Designing a minibinder against DNA polymerase V

Our target is DNA polymerase V from Enterobacteriaceae, or possibly one domain of it.

Target sequence: MLRYDDKISAFNRSITREPSGRKIVRTSAFVRNLAALNHDMSPDEANRWIRLNARTFRDASTEEGDDKLWFQFNPNGGL

Starting binder, an 80-residue helical miniprotein: SREDDRRAIENIMNLLNEEERVAIRRGSREALEAVRRLKRIIDRLGDRAVEYIDEIADEMDRVMDVFERMVAEAAAEAAQ

Predicted starting complex, target first:
């Protein structure tokens, strides 16, 4: 339970905003914030966590690699 | 962990229920069918869904692709 809350906290700390107001998360920022809370996740593990737990974020990367750029998508058109 | 994966299946199903309501509100048959197909797969797997979590995530990505296209098409029509 505490470990799950730490993952949520690290993810929320990783959210930044584009000038448009759209929320984004970079995988490397999430990994750093996890490490700051003593959670060592590889980039691949971090990306899997985002896919499974932050479903409103979509991988918008056009390049291969494990340091992905995740953009928040809301089907109702909001931020 | 297996507990994390079980929670992820629950979160996926909850999101699918929300997306189903969106598809109905928007009148999108394609989005509705995509959501309902994945819900049926998860329901049939039952307790075994966690064994196929990566495949379910792949299918959820496809569902979200449909929704992204639906929103983009609506935005393009509104801009006419």
């Amino acid at each position: 339970m505490l470990r799950y809350d730490d993952k949520i906290s690290a993810f929320n700390r990783s959210i930044t905003r584009e000038p448009s107001g759209r929320k984004i998360v970079r995988t490397s920022a999430f990994v750093r914030n996890l490490a700051a809370l003593n959670h060592d996740m590889s980039p691949d593990e971090a990306n899997r966590w985002i896919r499974l737990n932050a479903r409103t974020f979509r991988d918008a990367s056009t390049e291969e690699g494990d340091d992905k750029l995740w953009f928040q998508f809301n089907p109702n058109g909001g931020l | 962990s297996r507990e994390d994966d079980r929670r992820a299946i629950e979160n996926i199903m909850n999101l699918l229920n929300e997306e189903e309501r969106v598809a109905i509100r928007r009148g999108s048959r394609e989005a509705l069918e995509a959501v309902r197909r994945l819900k049926r797969i998860i329901d049939r797997l039952g307790d075994r869904a966690v064994e196929y979590i990566d495949e379910i995530a792949d299918e959820m990505d496809r569902v979200m692709d449909v929704f992204e296209r639906m929103v983009a098409e609506a935005a393009a029509e509104a801009a006419q």

The target's site offers Y4, K7, R48, R51 and L52 on helices, R58 on a strand, and R55, T56, F73, P75 and N76 in loops. The binder meets it with helices 1 and 3. All structures here are models, and every verdict on binding is a prediction drawn from them, never a measurement. We mutate only the binder, comparing each mutant with the parent sequence, the best design so far.

1. The A8Y/D65Q mutant is predicted to bind less avidly than the parent sequence. In the parent, A8 rests against target L52 and D65 forms a salt bridge with target R58. Tyrosine may crowd the first contact, and glutamine removes the charge from the second. The mutant has no reliable pose, so these remain inferences.

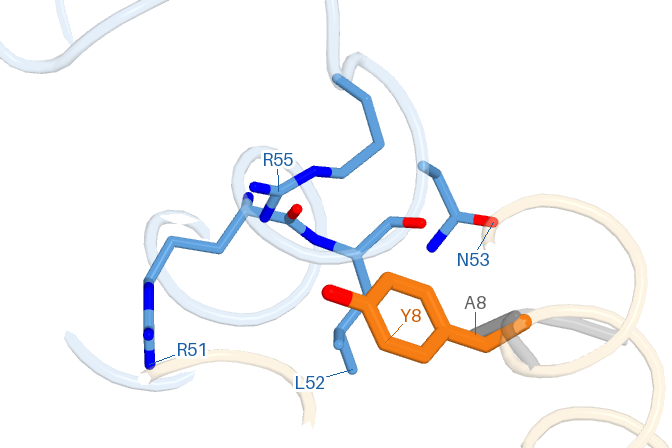
A8Y laid onto the parent's pose near target R51, L52, N53 and R55, with the old side chain gray, the new one orange and target residues blue. These views use one predicted model apiece and draw its polar contacts as dashes; some don't hold up in repeat predictions, and the text doesn't count them.

2. According to the model, R26Q/I53P decreases binding. The parent's R26 hydrogen-bonds to the backbone of target P75, and I53 lies against target L52. The mutant's placement is uncertain, but glutamine has less reach, and proline may distort helix 3.

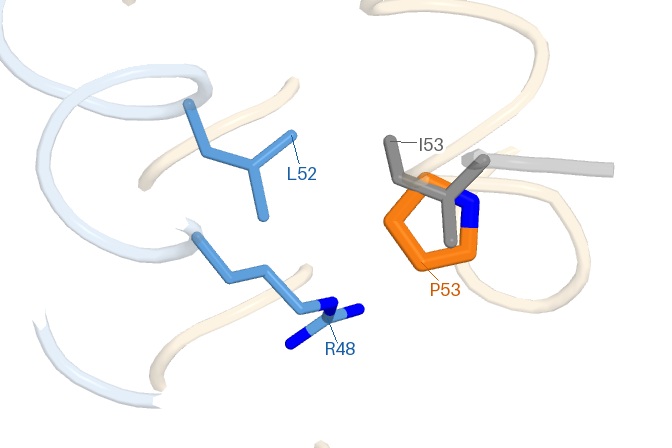
I53P beside target R48 and L52.

3. For R26F/D61E, predicted binding strength shrinks. Phenylalanine cannot make R26's hydrogen bond. D61 pairs with target R51 and R55, and although glutamate keeps the charge, its extra length may misplace it. No dependable pose shows which matters.

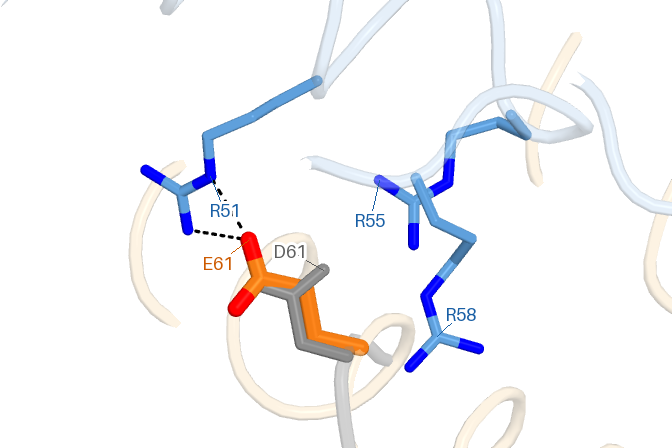
D61E with target R51, R55 and R58.

4. Predicted affinity following R7F/M60Q is roughly maintained. The parent's R7 leans on target Y4, and M60 on target R55. Phenylalanine and glutamine could plausibly offer similar surfaces, but the model cannot place this mutant with confidence. We keep the parent.

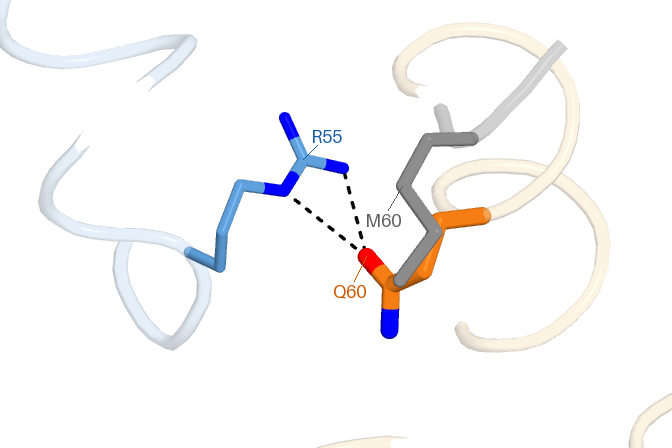
M60Q next to target R55.

5. R26Q/A57D is expected to bind less avidly than the parent. R26 is again shortened, while A57, which has a backbone-mediated hydrogen bond with target R51, becomes acidic. An acid near arginine sounds attractive, but there may be little room here. The pose is too uncertain to tell.

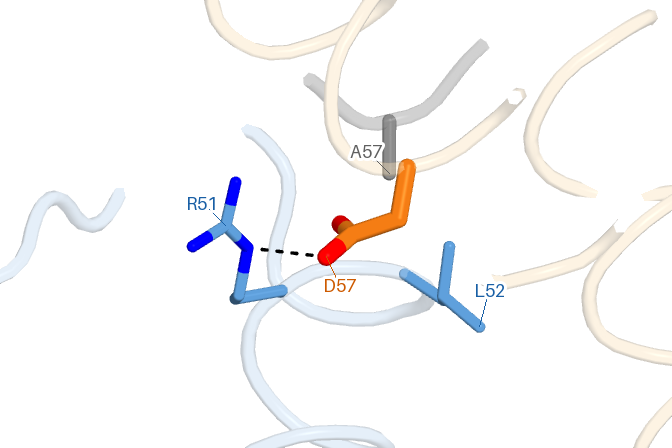
A57D near target R51 and L52.

6. In the model, L15Y/I53F weakens binding. The parent's L15 touches target R55, and I53 touches target L52. Aromatic rings may be too bulky for these aliphatic positions, though we have no trustworthy pose to check.

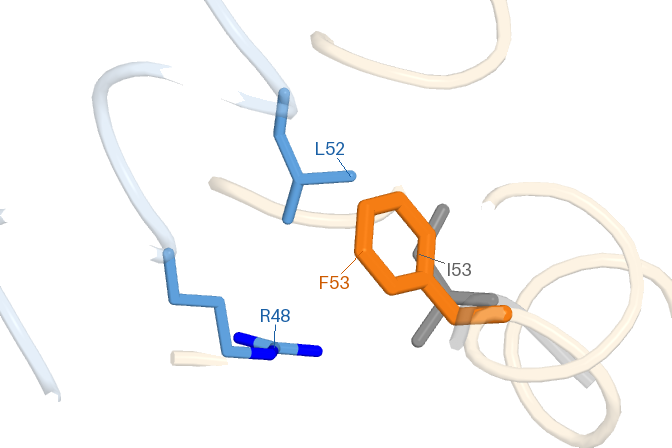
I53F laid onto the parent's pose, with target R48 and L52.

7. With D5K/M60R, the computed strength of binding falls, and no clear pose emerges. D5 had paired with target R48, and M60 had lain along target R55. Both mutations bring positive charge toward arginines, so repulsion is a reasonable guess.

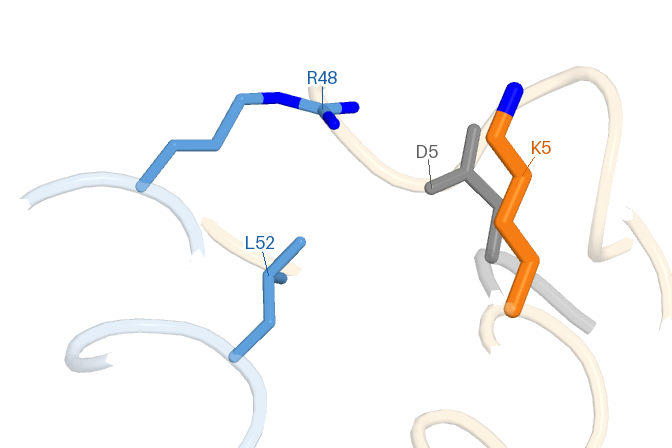
D5K near target R48 and L52.

8. Predicted affinity after I12D/D54E increases greatly. I12 only grazed target L52 and R55, whereas D12 sits against R55 and forms a salt bridge with it. D54 paired with target R48, and the longer E54 reaches R51 as well. Elsewhere, binder L15 gains target T56 and binder F67 gains target P75, while D5's salt bridge, A8's packing and D61's backbone-mediated hydrogen bond are lost. Better pairing of acids with arginines probably outweighs those losses. This mutant becomes the parent sequence.

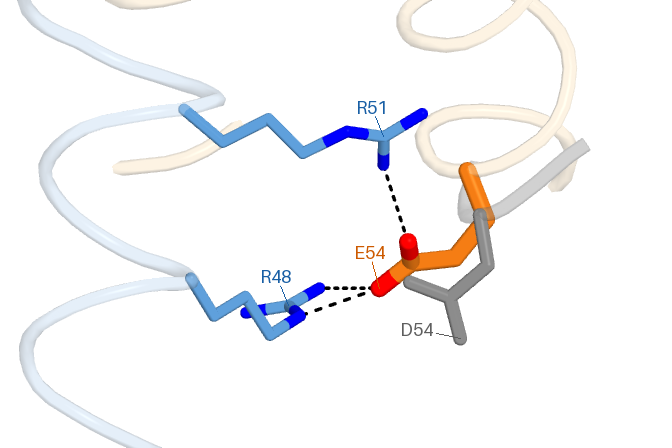
D54E with target R48 and R51.

9. A8S/L15M is expected to bind less tightly than the new parent. A8 had little contact left, and S8 adds a hydrogen bond to the backbone of target L52. M15 keeps leucine's contacts with target R55 and T56, but binder D12 stops packing against R55, which may be part of the cost. Notice that an added hydrogen bond does not guarantee a better design.

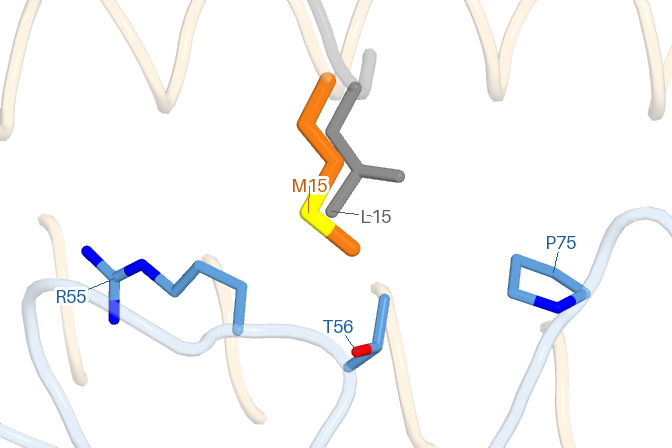
L15M among target R55, T56 and P75.

10. According to the model, D65Y/E68D sharply decreases binding, and the pose becomes unreliable. In the parent, both acids pair with target R58, and E68 also rests on target F73. Removing one charge and shortening the other side chain probably leaves R58 poorly partnered.

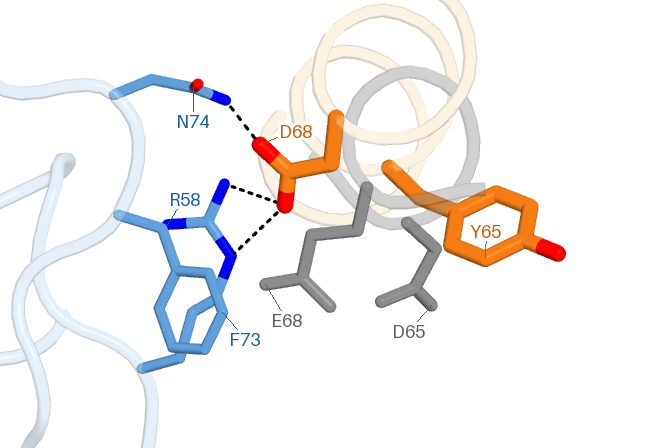
D65Y and E68D near target R58, F73 and N74.

11. For M60E/V71A, predicted binding strength drops steeply. M60 lay against target R55 and V71 against target F73, and neither replacement holds a steady contact. Even beside an arginine, glutamate finds no lasting salt bridge. Lost packing is the likely cost, though we cannot divide it between the mutations.

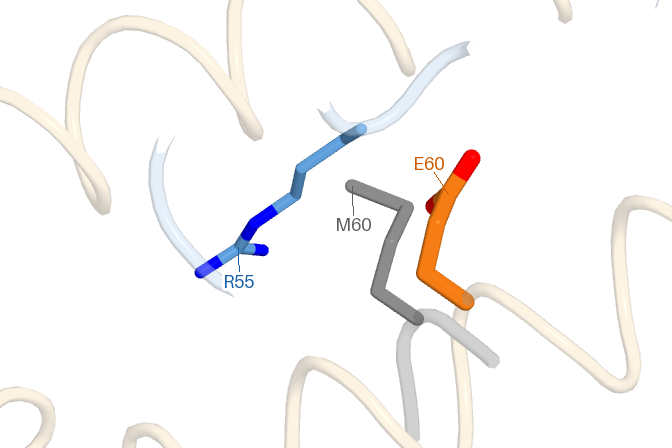
M60E near target R55.

12. Computed affinity following A8Y/D61S decreases greatly. A8 only brushes target L52 and N53, while D61 pairs with target R51. Serine gives up that charge, and tyrosine may again be too large, but there is no convincing pose to inspect.

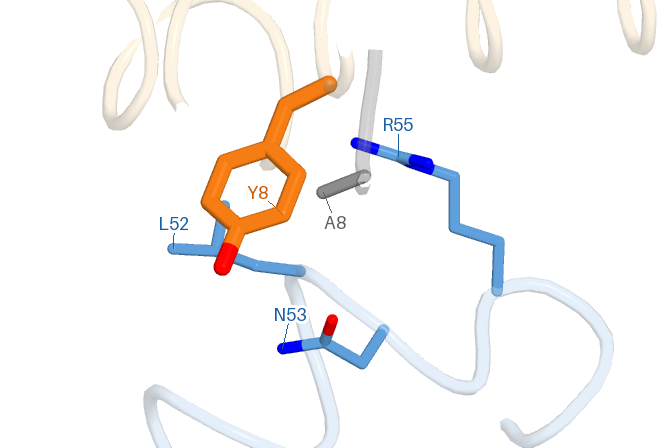
A8Y beside target L52, N53 and R55.

13. D4E/V66I is predicted to bind more avidly than the parent. Like D4, E4 touches target Y4 and forms a salt bridge with target K7. Residue 66 has no steady target contact before or after. The contacts do not explain the gain, although both new residues generally suit helices better. We carry both mutations forward.

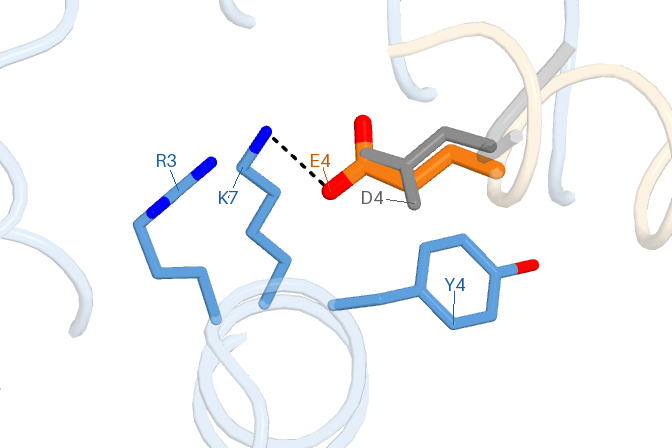
D4E with target R3, Y4 and K7.

14. The model has I53L/A57L weakening binding severely, with no dependable pose. The parent's I53 meets target L52, and A57 just skims target R51, L52 and R55. Leucine reshapes the first contact and may overfill the space at the second.

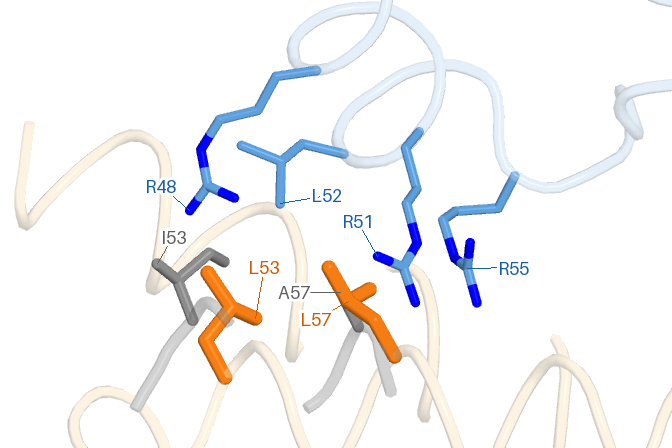
I53L and A57L facing target R48, R51, L52 and R55.

15. With D12M/A34S, the predicted strength of binding shrinks. M12 touches target L52 and R55 but gives up D12's salt bridge to R55. Residue 34, on helix 2, has no steady target contact in either form. Binder D5 and A8 regain old contacts, while D61 loses a salt bridge it now makes in the parent with target R58. This suggests that charge serves position 12 better than hydrophobic bulk.

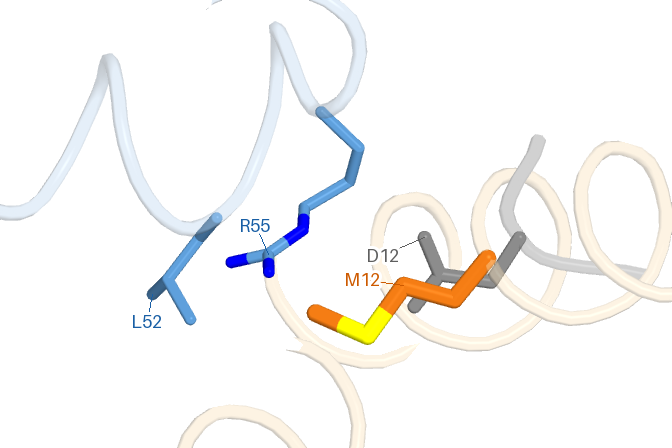
D12M with target L52 and R55.

16. Predicted affinity after R7M/D61H falls sharply, and the pose is uncertain. The parent's R7 rests on target Y4, and D61 bridges target R51 and R58. Histidine cannot supply that negative charge. Since a mutant lacking R7 held level earlier, D61H is the stronger suspect, though it is not tested alone.

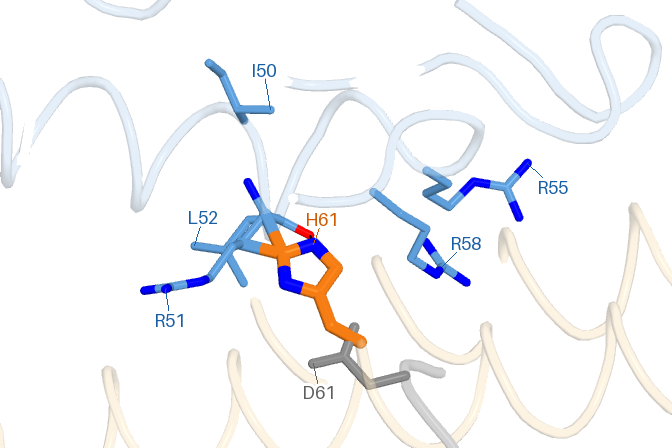
D61H among target I50, R51, L52, R55 and R58.

17. V22I/R25S is predicted to bind more avidly than the parent. V22 touched target N76, and the larger I22 also reaches P75. R25 by now hardly met N76, and S25 makes no steady contact, but neighbouring binder R26 gains a hydrogen bond to N76. A closer fit to this loop may explain the gain. We keep both mutations.

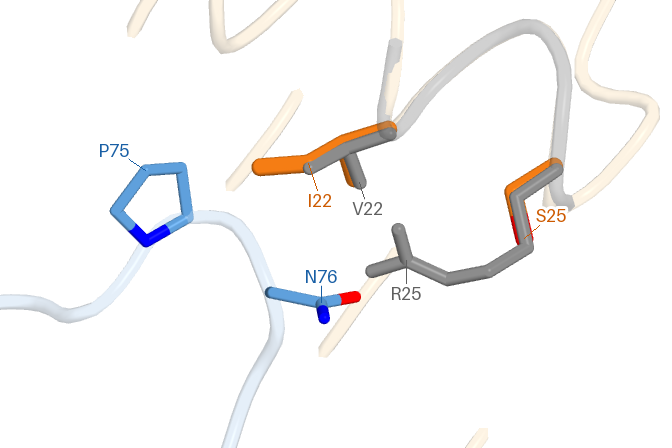
V22I and R25S near target P75 and N76.

That brings us to the best design, D4E/I12D/V22I/R25S/D54E/V66I, which has a confidently modelled interface and is predicted to bind far better than the start.

Final sequence: SREEDRRAIENDMNLLNEEERIAISRGSREALEAVRRLKRIIDRLGDRAVEYIEEIADEMDRVMDIFERMVAEAAAEAAQ

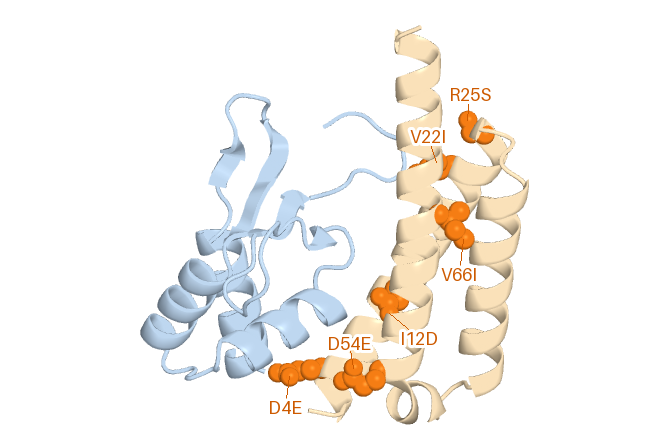
The final complex, with the target pale blue, the binder pale orange and side chains that differ from the start as orange spheres.

So what does this target want? Above all, the predictions favor well-placed acids facing its basic residues. Binder D12 pairs with target R55, E54 with R48 and R51, D58 with R51, D61 with R51 and R58, D65 and E68 with R58, and E4 with K7.

Around those charges, they favor nonpolar packing: binder L15 and M60 on target R55, I53 on L52, M64, F67 and V71 on F73, and I22 on P75 and N76. Binder R26 adds hydrogen bonding to target N76.

Because the mutations come in pairs, the warnings are tentative. The predictions favor keeping aspartate at binder position 61, isoleucine at 53, and alanine at 8 and 57. They argue against stripping acids from around target R58, bringing positive charge toward the target's arginines, or putting either charge at binder position 60.